Side-chain substitutions in an antibody Fv against Mobiluncus mulieris shikimate kinase

The site on Mobiluncus mulieris shikimate kinase poses a problem of mixed charge. Its helices and loops present glutamates, arginines and lysines among small nonpolar patches, so a binder must pair with some charges while avoiding others. All structures and effects here are computed, and none is measured.

Target sequence: MMASHLALVSLPGAHLVDLARLLGERSGWPVIEVHEAADLLKADLTQPGIWVLPSNILETPVANRVEEFQVEGGRLIFVSMTWEDSWKAATAGMAPHESGLPWRATYRQLARERMRCLRKLADSEVSGNGTLAEVADRIEAEFGGKPV

Starting Fv: VH: EVQLQESGPSLVKPSQTLSLTCSVTGDSLDSDDWSWIRKFPGNKLEYMGYIILSGKTYYHPSLKSRISITRDTSKNQYYLQLNSVTTEDTATYYCASKGGRVWGAGTTVTVSS VL: DIVLTQSPATLSVTPGDSVSLSCRASQSVHRVLHWYQQKSHESPRLLIKYATKLESGIPSRFSGSGSGTDFTLSINSVETEDFGMYFCQQQYTEVFTFGGGTKLEIK

Predicted complex (target, then binder):
């Protein structure tokens, strides 16, 4: 069954907007960016489009709104990235000599747990490796062809 | 097949702590969110609280000062602790998945001197 | 706390009747409103999620409608196994709440 709209999610530091814009160009659907997880609480989930979700959607009450989106015919896709790439993005603004914090290992543990949880919540997982066009092709294959 | 089973005492004295265990089989505890719900005499349901995948807990405000929900993923069990019980805590206690698709059979706990 | 008010408290019907059970929320819960059945000596059974989505294995005579604050569970042609308690539940906020229930009983 083809979904009427789509949502993309990834680990922190992913830049899904360019991917969503390409999918929007191909499908004719608008791109809807949700900048803060809390904004999802007020969102009109019936609005068709390519939704870009923040990575922190696993906590209540936001997670229940995401499930509502899925039940209403939306499809959530986890666009995967390695925890290492997410870490690099998360630390890009840090001072080179920040000391005393062994938080890389903590980040790895949290990222792996988040990936596991996103896989459980999402309708499917698509590799984020390669060009935007290659990733978009994978998403369209999972979506069962272009929407509409 | 996912199954849940409550275990613990059927009788607790006022002012004591009620401790219940939910044993989960057929799924990993850390792959879902898990809840405690109780039914009072008179068929009223109360959602007591739940623990989500990250380990964060959420509690009903009326219980927040005396409730604790914890889990032990190595035993595939999660727990309810309710301190300072009164006779008004007499109820049937259920463990359930947060999504509501899987419930234990329930365990009746009476709080009485 | 979001208060869910169910009406009527008791509904007496004959098998074959069609009925509607009401749930009203004290503030909007969008469609994050679920319906449960509980028969005597059984655990609650999920019937409908997100106001309208019938759960797998639930007979098609059950249906749900509504959004925001006003919700309805409908049963077309009540069968003898349908008698029992019906609860609505919201999960829109961090604090999940149940309605007070409607008892569906044989007339």
């Amino acid at each position: 069954m083809m979904a009427s709209h789509l949502a993309l999610v990834s680990l922190p530091g992913a830049h899904l907007v360019d991917l969503a814009r390409l999918l929007g160009e191909r499908s004719g659907w608008p791109v809807i960016e949700v900048h803060e997880a809390a904004d999802l609480l007020k969102a009109d989930l019936t609005q068709p489009g390519i939704w870009v979700l923040p990575s922190n959607i696993l906590e209540t009450p936001v997670a229940n709104r995401v499930e509502e989106f899925q039940v209403e015919g939306g499809r959530l896709i986890f666009v995967s990235m390695t925890w290492e790439d997410s870490w690099k993005a998360a630390t890009a603004g840090m001072a080179p000599h920040e000391s005393g914090l062994p938080w890389r290992a903590t980040y790895r543990q949290l990222a792996r747990e988040r990936m596991r949880c996103l896989r459980k919540l999402a309708d499917s997982e698509v590799s984020g490796n390669g060009t935007l066009a290659e990733v978009a092709d994978r998403i369209e294959a999972e979506f069962g062809g272009k929407p509409v | 097949e996912v199954q849940l089973q409550e275990s613990g005492p059927s009788l607790v004295k006022p002012s004591q702590t009620l401790s219940l265990t939910c044993s989960v089989t057929g799924d990993s505890l850390d792959s879902d969110d898990w809840s405690w719900i109780r039914k009072f005499p008179g068929n009223k349901l109360e959602y007591m609280g739940y623990i989500i995948l990250s380990g964060k807990t959420y509690y009903h405000p009326s219980l927040k000062s005396r409730i604790s929900i914890t889990r032990d993923t190595s035993k595939n069990q999660y727990y309810l602790q309710l301190n300072s019980v009164t006779t008004e805590d007499t109820a049937t206690y259920y463990c359930a998945s947060k999504g509501g698709r899987v419930w234990g059979a329930g365990t009746t706990v009476t709080v009485s001197s | 706390d979001i208060v869910l008010t169910q009406s009527p408290a008791t509904l007496s019907v004959t098998p074959g009747d069609s009925v509607s059970l009401s749930c009203r929320a004290s503030q909007s819960v969008h469609r994050v409103l679920h319906w449960y059945q509980q028969k005597s000596h059984e655990s609650p059974r999920l019937l409908i999620k997100y106001a309208t989505k019938l759960e797998s294995g639930i007979p098609s005579r059950f249906s749900g409608s509504g959004s925001g604050t006003d919700f309805t569970l409908s049963i077309n042609s009540v069968e003898t196994e349908d008698f029992g308690m019906y609860f609505c539940q919201q999960q829109y906020t961090e604090v999940f709440t149940f309605g007070g229930g409607t008892k569906l009983e044989i007339k």

Numbering is sequential along each chain and follows no antibody scheme. Binder residues are marked heavy or light, and all others belong to the target. The starting Fv is the first working design.

Trial 1. Heavy p.Leu53Ala + p.Tyr58Asp replaces a leucine resting on Cys117 and a tyrosine that covers Thr60 and hydrogen-bonds to its backbone. When the pair enters the working design, predicted binding is greatly weakened. No reliable pose emerges. Both side chains shrink, which probably costs packing.

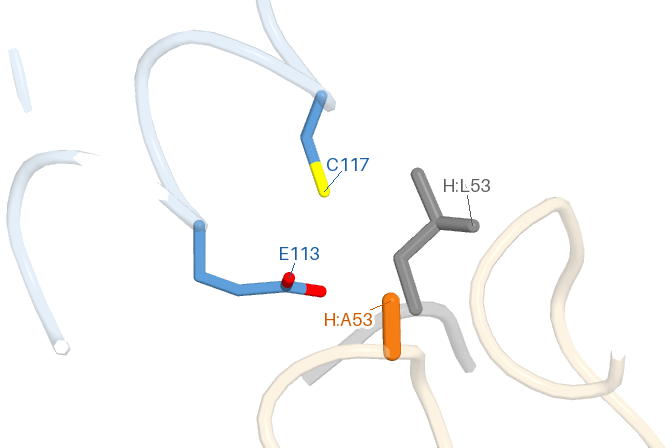
Heavy p.Leu53Ala near Glu113 and Cys117, with the old side chain gray, the new one orange and target residues blue. Each close-up shows one of several predicted models, with close polar atoms joined by dashes; the text goes by what most predictions agree on, which may be fewer bonds.

Trial 2. Heavy p.Lys98Ser + light p.His30Gly removes a lysine hydrogen-bonded to Asn64 and a histidine lying against Arg65. The predicted outcome, relative to the working design, is a large loss. The model cannot place this binder with confidence. Serine and glycine are probably too short to reach these neighboring helix residues.

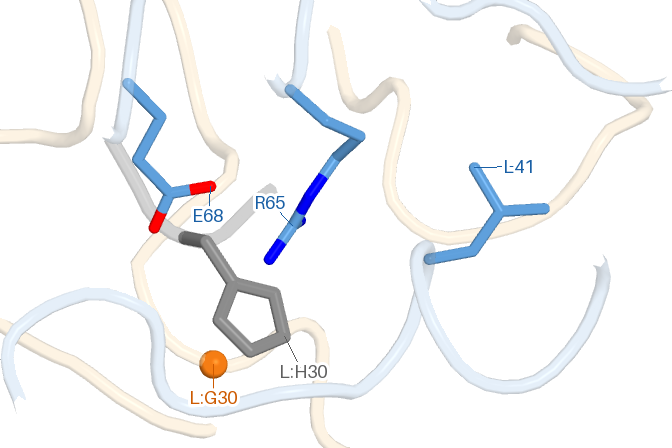
Light p.His30Gly with Leu41, Arg65 and Glu68.

Trial 3. Heavy p.Leu53Met + p.Ser54Thr changes the leucine on Cys117 and a serine with no steady contact. Predicted binding improves, and both substitutions join the working design. Heavy Met53 reaches Lys120 as well as Cys117, while heavy Thr54 grazes Cys117. The longer, flexible methionine may cover this patch better, although its effect is not isolated.

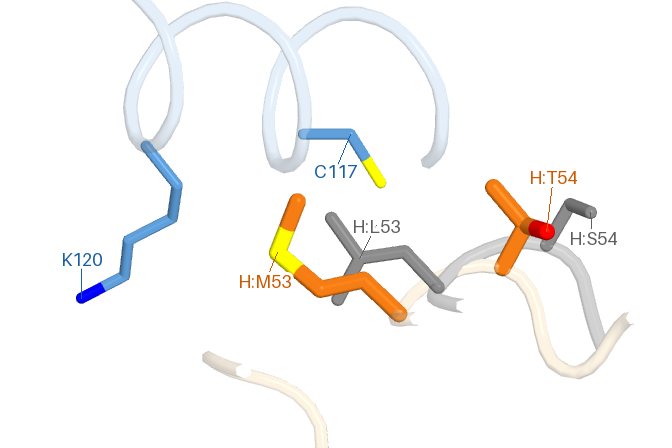
Heavy p.Leu53Met + p.Ser54Thr with Cys117 and Lys120.

Trial 4. Light p.His30Val + p.Lys53Asn alters the histidine against Arg65 and a lysine resting on Val71. Computationally, this binder compares very unfavorably with the working design. Its pose is uncertain. Losing a ring beside Arg65, or a positive charge near the helix glutamates, could be responsible.

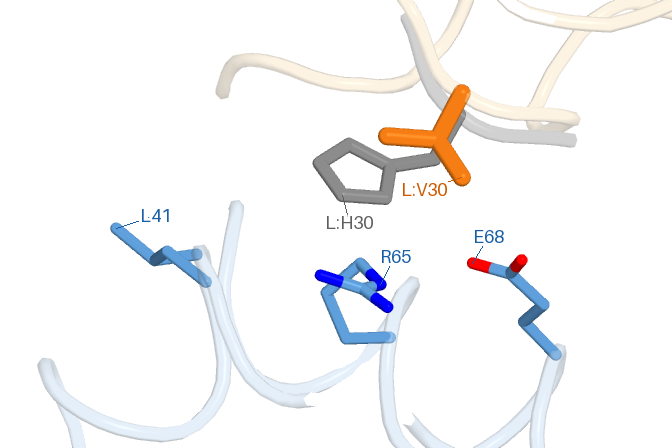
Light p.His30Val, laid onto the earlier design's pose, with Leu41, Arg65 and Glu68.

Trial 5. Heavy p.Ser31Asp + light p.Gln91Ser replaces a serine touching Lys120 and a glutamine whose backbone hydrogen-bonds to Asn64. With these substitutions, the modelled complex seems more tightly bound, and both are carried forward. Heavy Asp31 keeps the Lys120 contact and adds a salt bridge to Arg116, while light Ser91 preserves the backbone bond. A carboxylate beside two basic residues plausibly explains the gain.

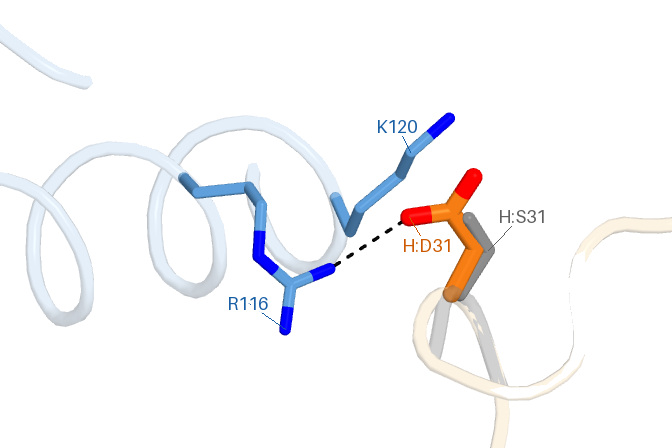
Heavy p.Ser31Asp with Arg116 and Lys120.

Trial 6. Heavy p.Asp30Glu + p.Thr57Ile changes an aspartate that lies against Arg116, bonding to it through its own backbone, and a threonine with no stable target contact. This binder is predicted to bind more strongly than the working design and replaces it. Heavy Glu30 makes the same contacts as the aspartate, and heavy Ile57 makes no steady ones, so the contacts leave the gain unexplained.

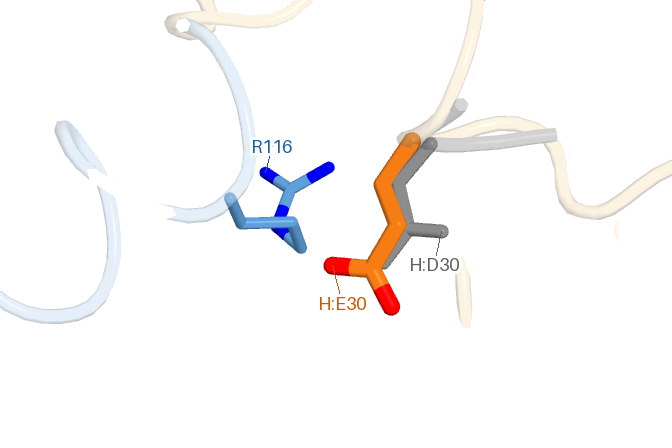
Heavy p.Asp30Glu with Arg116.

Trial 7. Light p.Arg31Tyr + p.Glu94Asp replaces a glutamate on Thr60 and an arginine that lies across Glu68 and Glu72, with a backbone hydrogen bond to the first and a salt bridge to the second. When they are introduced, predicted binding is weakened. Light Asp94 stays on Thr60, but light Tyr31 only brushes Glu68. Light Lys53 takes up a salt bridge with Glu72, and light Tyr50 gains a bond to the Asn64 backbone, but these apparently fail to make up for the arginine.

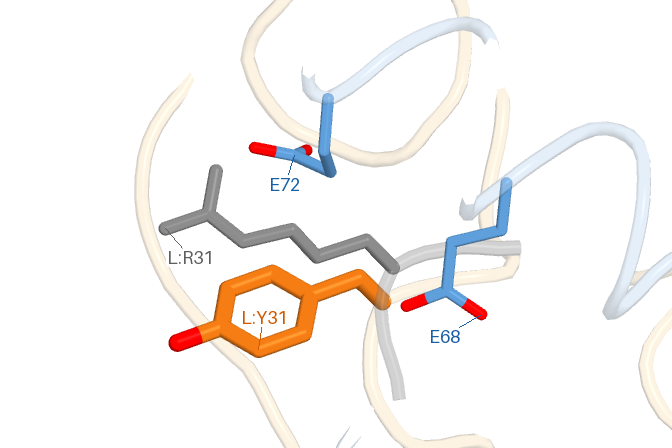
Light p.Arg31Tyr with Glu68 and Glu72.

Trial 8. Heavy p.Thr54Arg + light p.His30Asp changes a threonine now resting on Leu58 and the histidine beside Arg65, which here also hydrogen-bonds to the Leu41 backbone. The computed outcome is a large loss against the working design. Heavy Arg54 keeps Leu58 and pairs with Glu59 but approaches Arg114, while light Asp30 pairs with Arg65 but approaches Glu68. The histidine's bond disappears, as do the contacts of heavy Lys98 with Asn64 and light Arg31 with Glu68. Like-charge repulsion and lost bonds probably outweigh the new salt bridges.

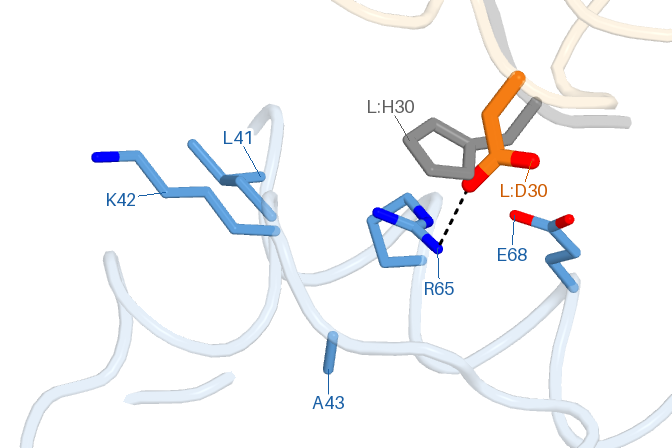
Light p.His30Asp with Leu41, Lys42, Ala43, Arg65 and Glu68.

Trial 9. Heavy p.Tyr50Ile + p.Lys98Ile replaces a tyrosine against Thr60 and the lysine bonded to Asn64. Predicted binding suffers severely. No dependable pose is found. Isoleucine offers neither an aromatic face nor a side-chain hydrogen-bond donor, and either absence could matter.

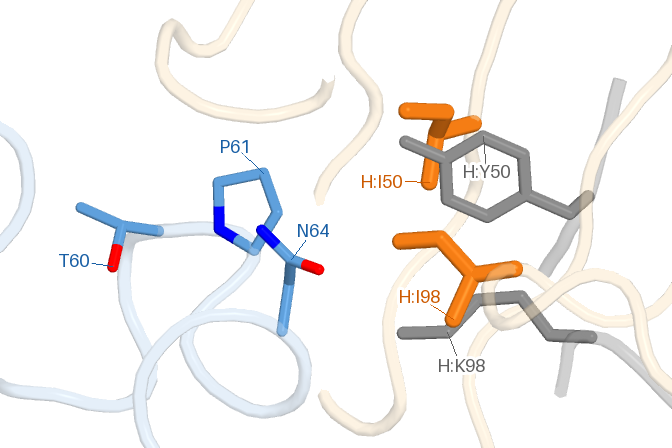
Heavy p.Tyr50Ile + p.Lys98Ile with Thr60, Pro61 and Asn64.

Trial 10. Light p.Lys53Asp + p.Glu94Gln alters the lysine on Val71 and the glutamate on Thr60. Computationally, this binder fares far worse than the working design. Both contacts survive, and light Gln94 even adds a hydrogen bond to the Thr60 backbone, so the contacts do not account for the loss. One possibility is that light Asp53 brings unwelcome negative charge toward Glu67, Glu68 and Glu72.

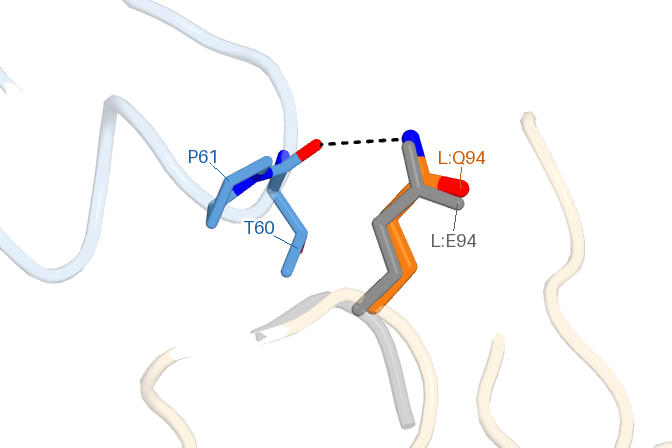
Light p.Glu94Gln with Thr60 and Pro61.

Trial 11. Light p.Tyr50Arg + p.Phe96Tyr changes a phenylalanine on Thr60 and a tyrosine that hydrogen-bonds to Glu67 while covering Glu67, Glu68 and Val71. With this pair, the modelled complex seems much more loosely bound. The pose shifts: light Arg50 pairs with Glu68 and bonds to the Ala43 backbone but crowds the like-charged Arg65, and light Tyr96 just reaches Pro61. Heavy Tyr50 slides from Thr60 to Pro61, heavy Ile52 picks up both, heavy Met53 leaves Lys120, and heavy Tyr58 loses its Thr60 bond. The light Tyr50 ring may help hold the original alignment.

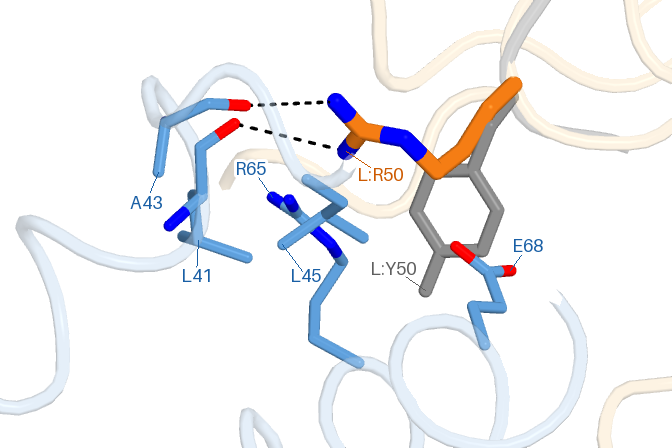
Light p.Tyr50Arg, with the old binder laid onto the new pose, near Leu41, Ala43, Leu45, Arg65 and Glu68.

Trial 12. Heavy p.Tyr58Arg + light p.Arg31Leu replaces the tyrosine bonded to the Thr60 backbone and the arginine spanning Glu68 and Glu72. This binder is predicted to bind far more weakly than the working design. Heavy Arg58 only skims Glu59 and Thr60, light Leu31 touches both its glutamates without bonding, and heavy Lys98 releases Asn64. Proximity alone appears a poor substitute for these polar bonds.

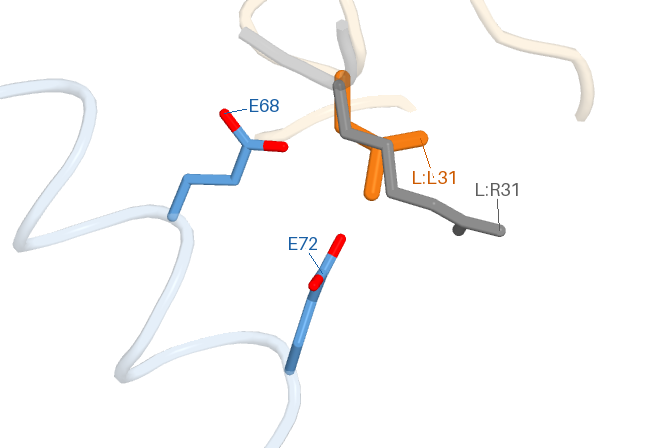
Light p.Arg31Leu with Glu68 and Glu72.

Trial 13. Light p.Tyr50Leu + p.Glu94Met changes the tyrosine over Glu67, Glu68 and Val71 and the glutamate on Thr60. When both are introduced, predicted binding is sharply weakened. The binder has no well-defined placement. Leucine lacks the tyrosine's hydroxyl and flat ring, a likely cost, though the methionine may also contribute.

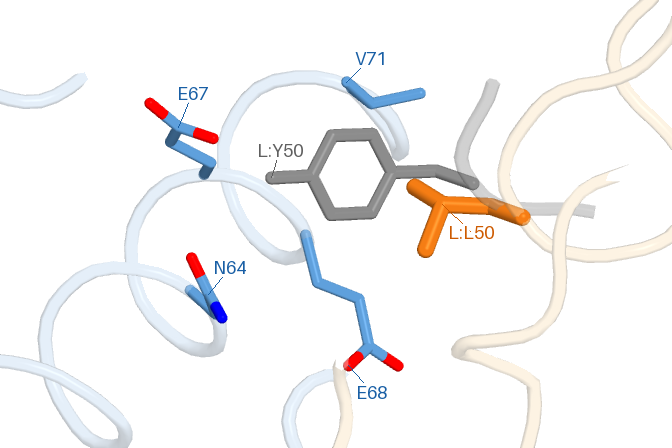
Light p.Tyr50Leu with Asn64, Glu67, Glu68 and Val71.

Trial 14. Heavy p.Lys98Gln + light p.Tyr50Lys replaces the lysine bonded to Asn64 and the tyrosine bonded to Glu67. The predicted outcome, relative to the working design, is a large loss. The pose is unresolved. Both newcomers can donate hydrogen bonds, which suggests that the original reach, charge or ring shape also matters.

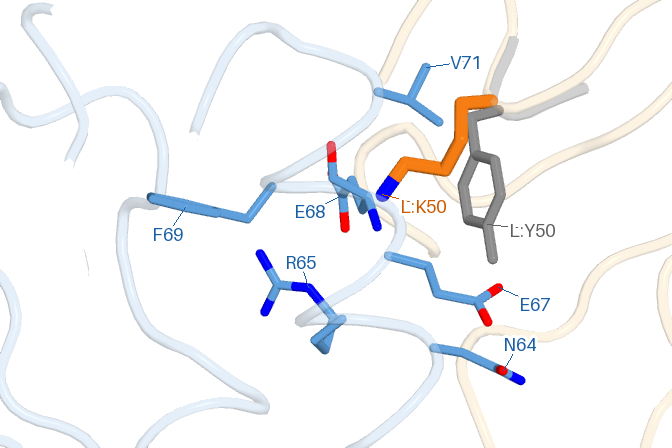
Light p.Tyr50Lys, laid onto the earlier design's pose, with Asn64, Arg65, Glu67, Glu68, Phe69 and Val71.

The best design is that of trial 6, carrying heavy p.Asp30Glu + p.Ser31Asp + p.Leu53Met + p.Ser54Thr + p.Thr57Ile and light p.Gln91Ser. Its predicted binding is far better than that of the starting Fv, and its interface is modelled with confidence.

Final Fv: VH: EVQLQESGPSLVKPSQTLSLTCSVTGDSLEDDDWSWIRKFPGNKLEYMGYIIMTGKIYYHPSLKSRISITRDTSKNQYYLQLNSVTTEDTATYYCASKGGRVWGAGTTVTVSS VL: DIVLTQSPATLSVTPGDSVSLSCRASQSVHRVLHWYQQKSHESPRLLIKYATKLESGIPSRFSGSGSGTDFTLSINSVETEDFGMYFCQQSYTEVFTFGGGTKLEIK

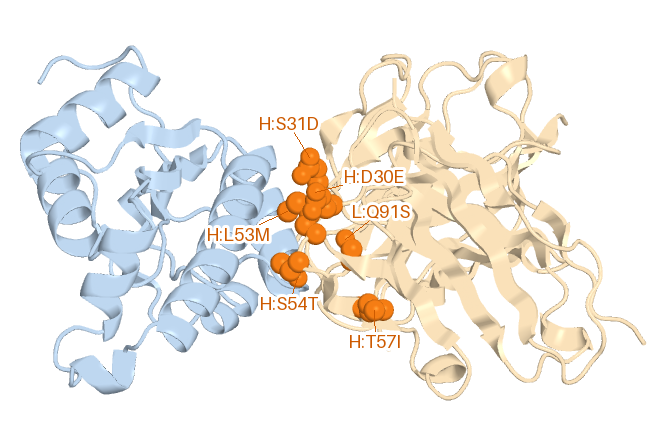
The final complex, with the target pale blue, the binder pale orange and side chains that differ from the start as orange spheres.

Because substitutions come in pairs, preferences at single positions remain inferences. The predictions favor acidic side chains at heavy 30 and 31 facing Arg116, and a long nonpolar one at heavy 53 across Cys117 and Lys120. At the target loop, they favor aromatic rings at heavy 50, heavy 58 and light 96 around Thr60, with light Glu94 retained alongside and heavy Lys56, never varied, paired with Glu59.

Along the helix from Asn64 to Glu72, they favor heavy Lys98 bonded to Asn64, light His30 against Arg65, light Tyr50 over Glu67 and Val71, and positive charges at light 31 and 53. Light 91 bonds through its backbone and tolerates a small side chain. The predictions disfavor stripping rings or polar bonds from these positions, bringing acid toward the helix glutamates, and adding a salt bridge that also places a charge beside its like.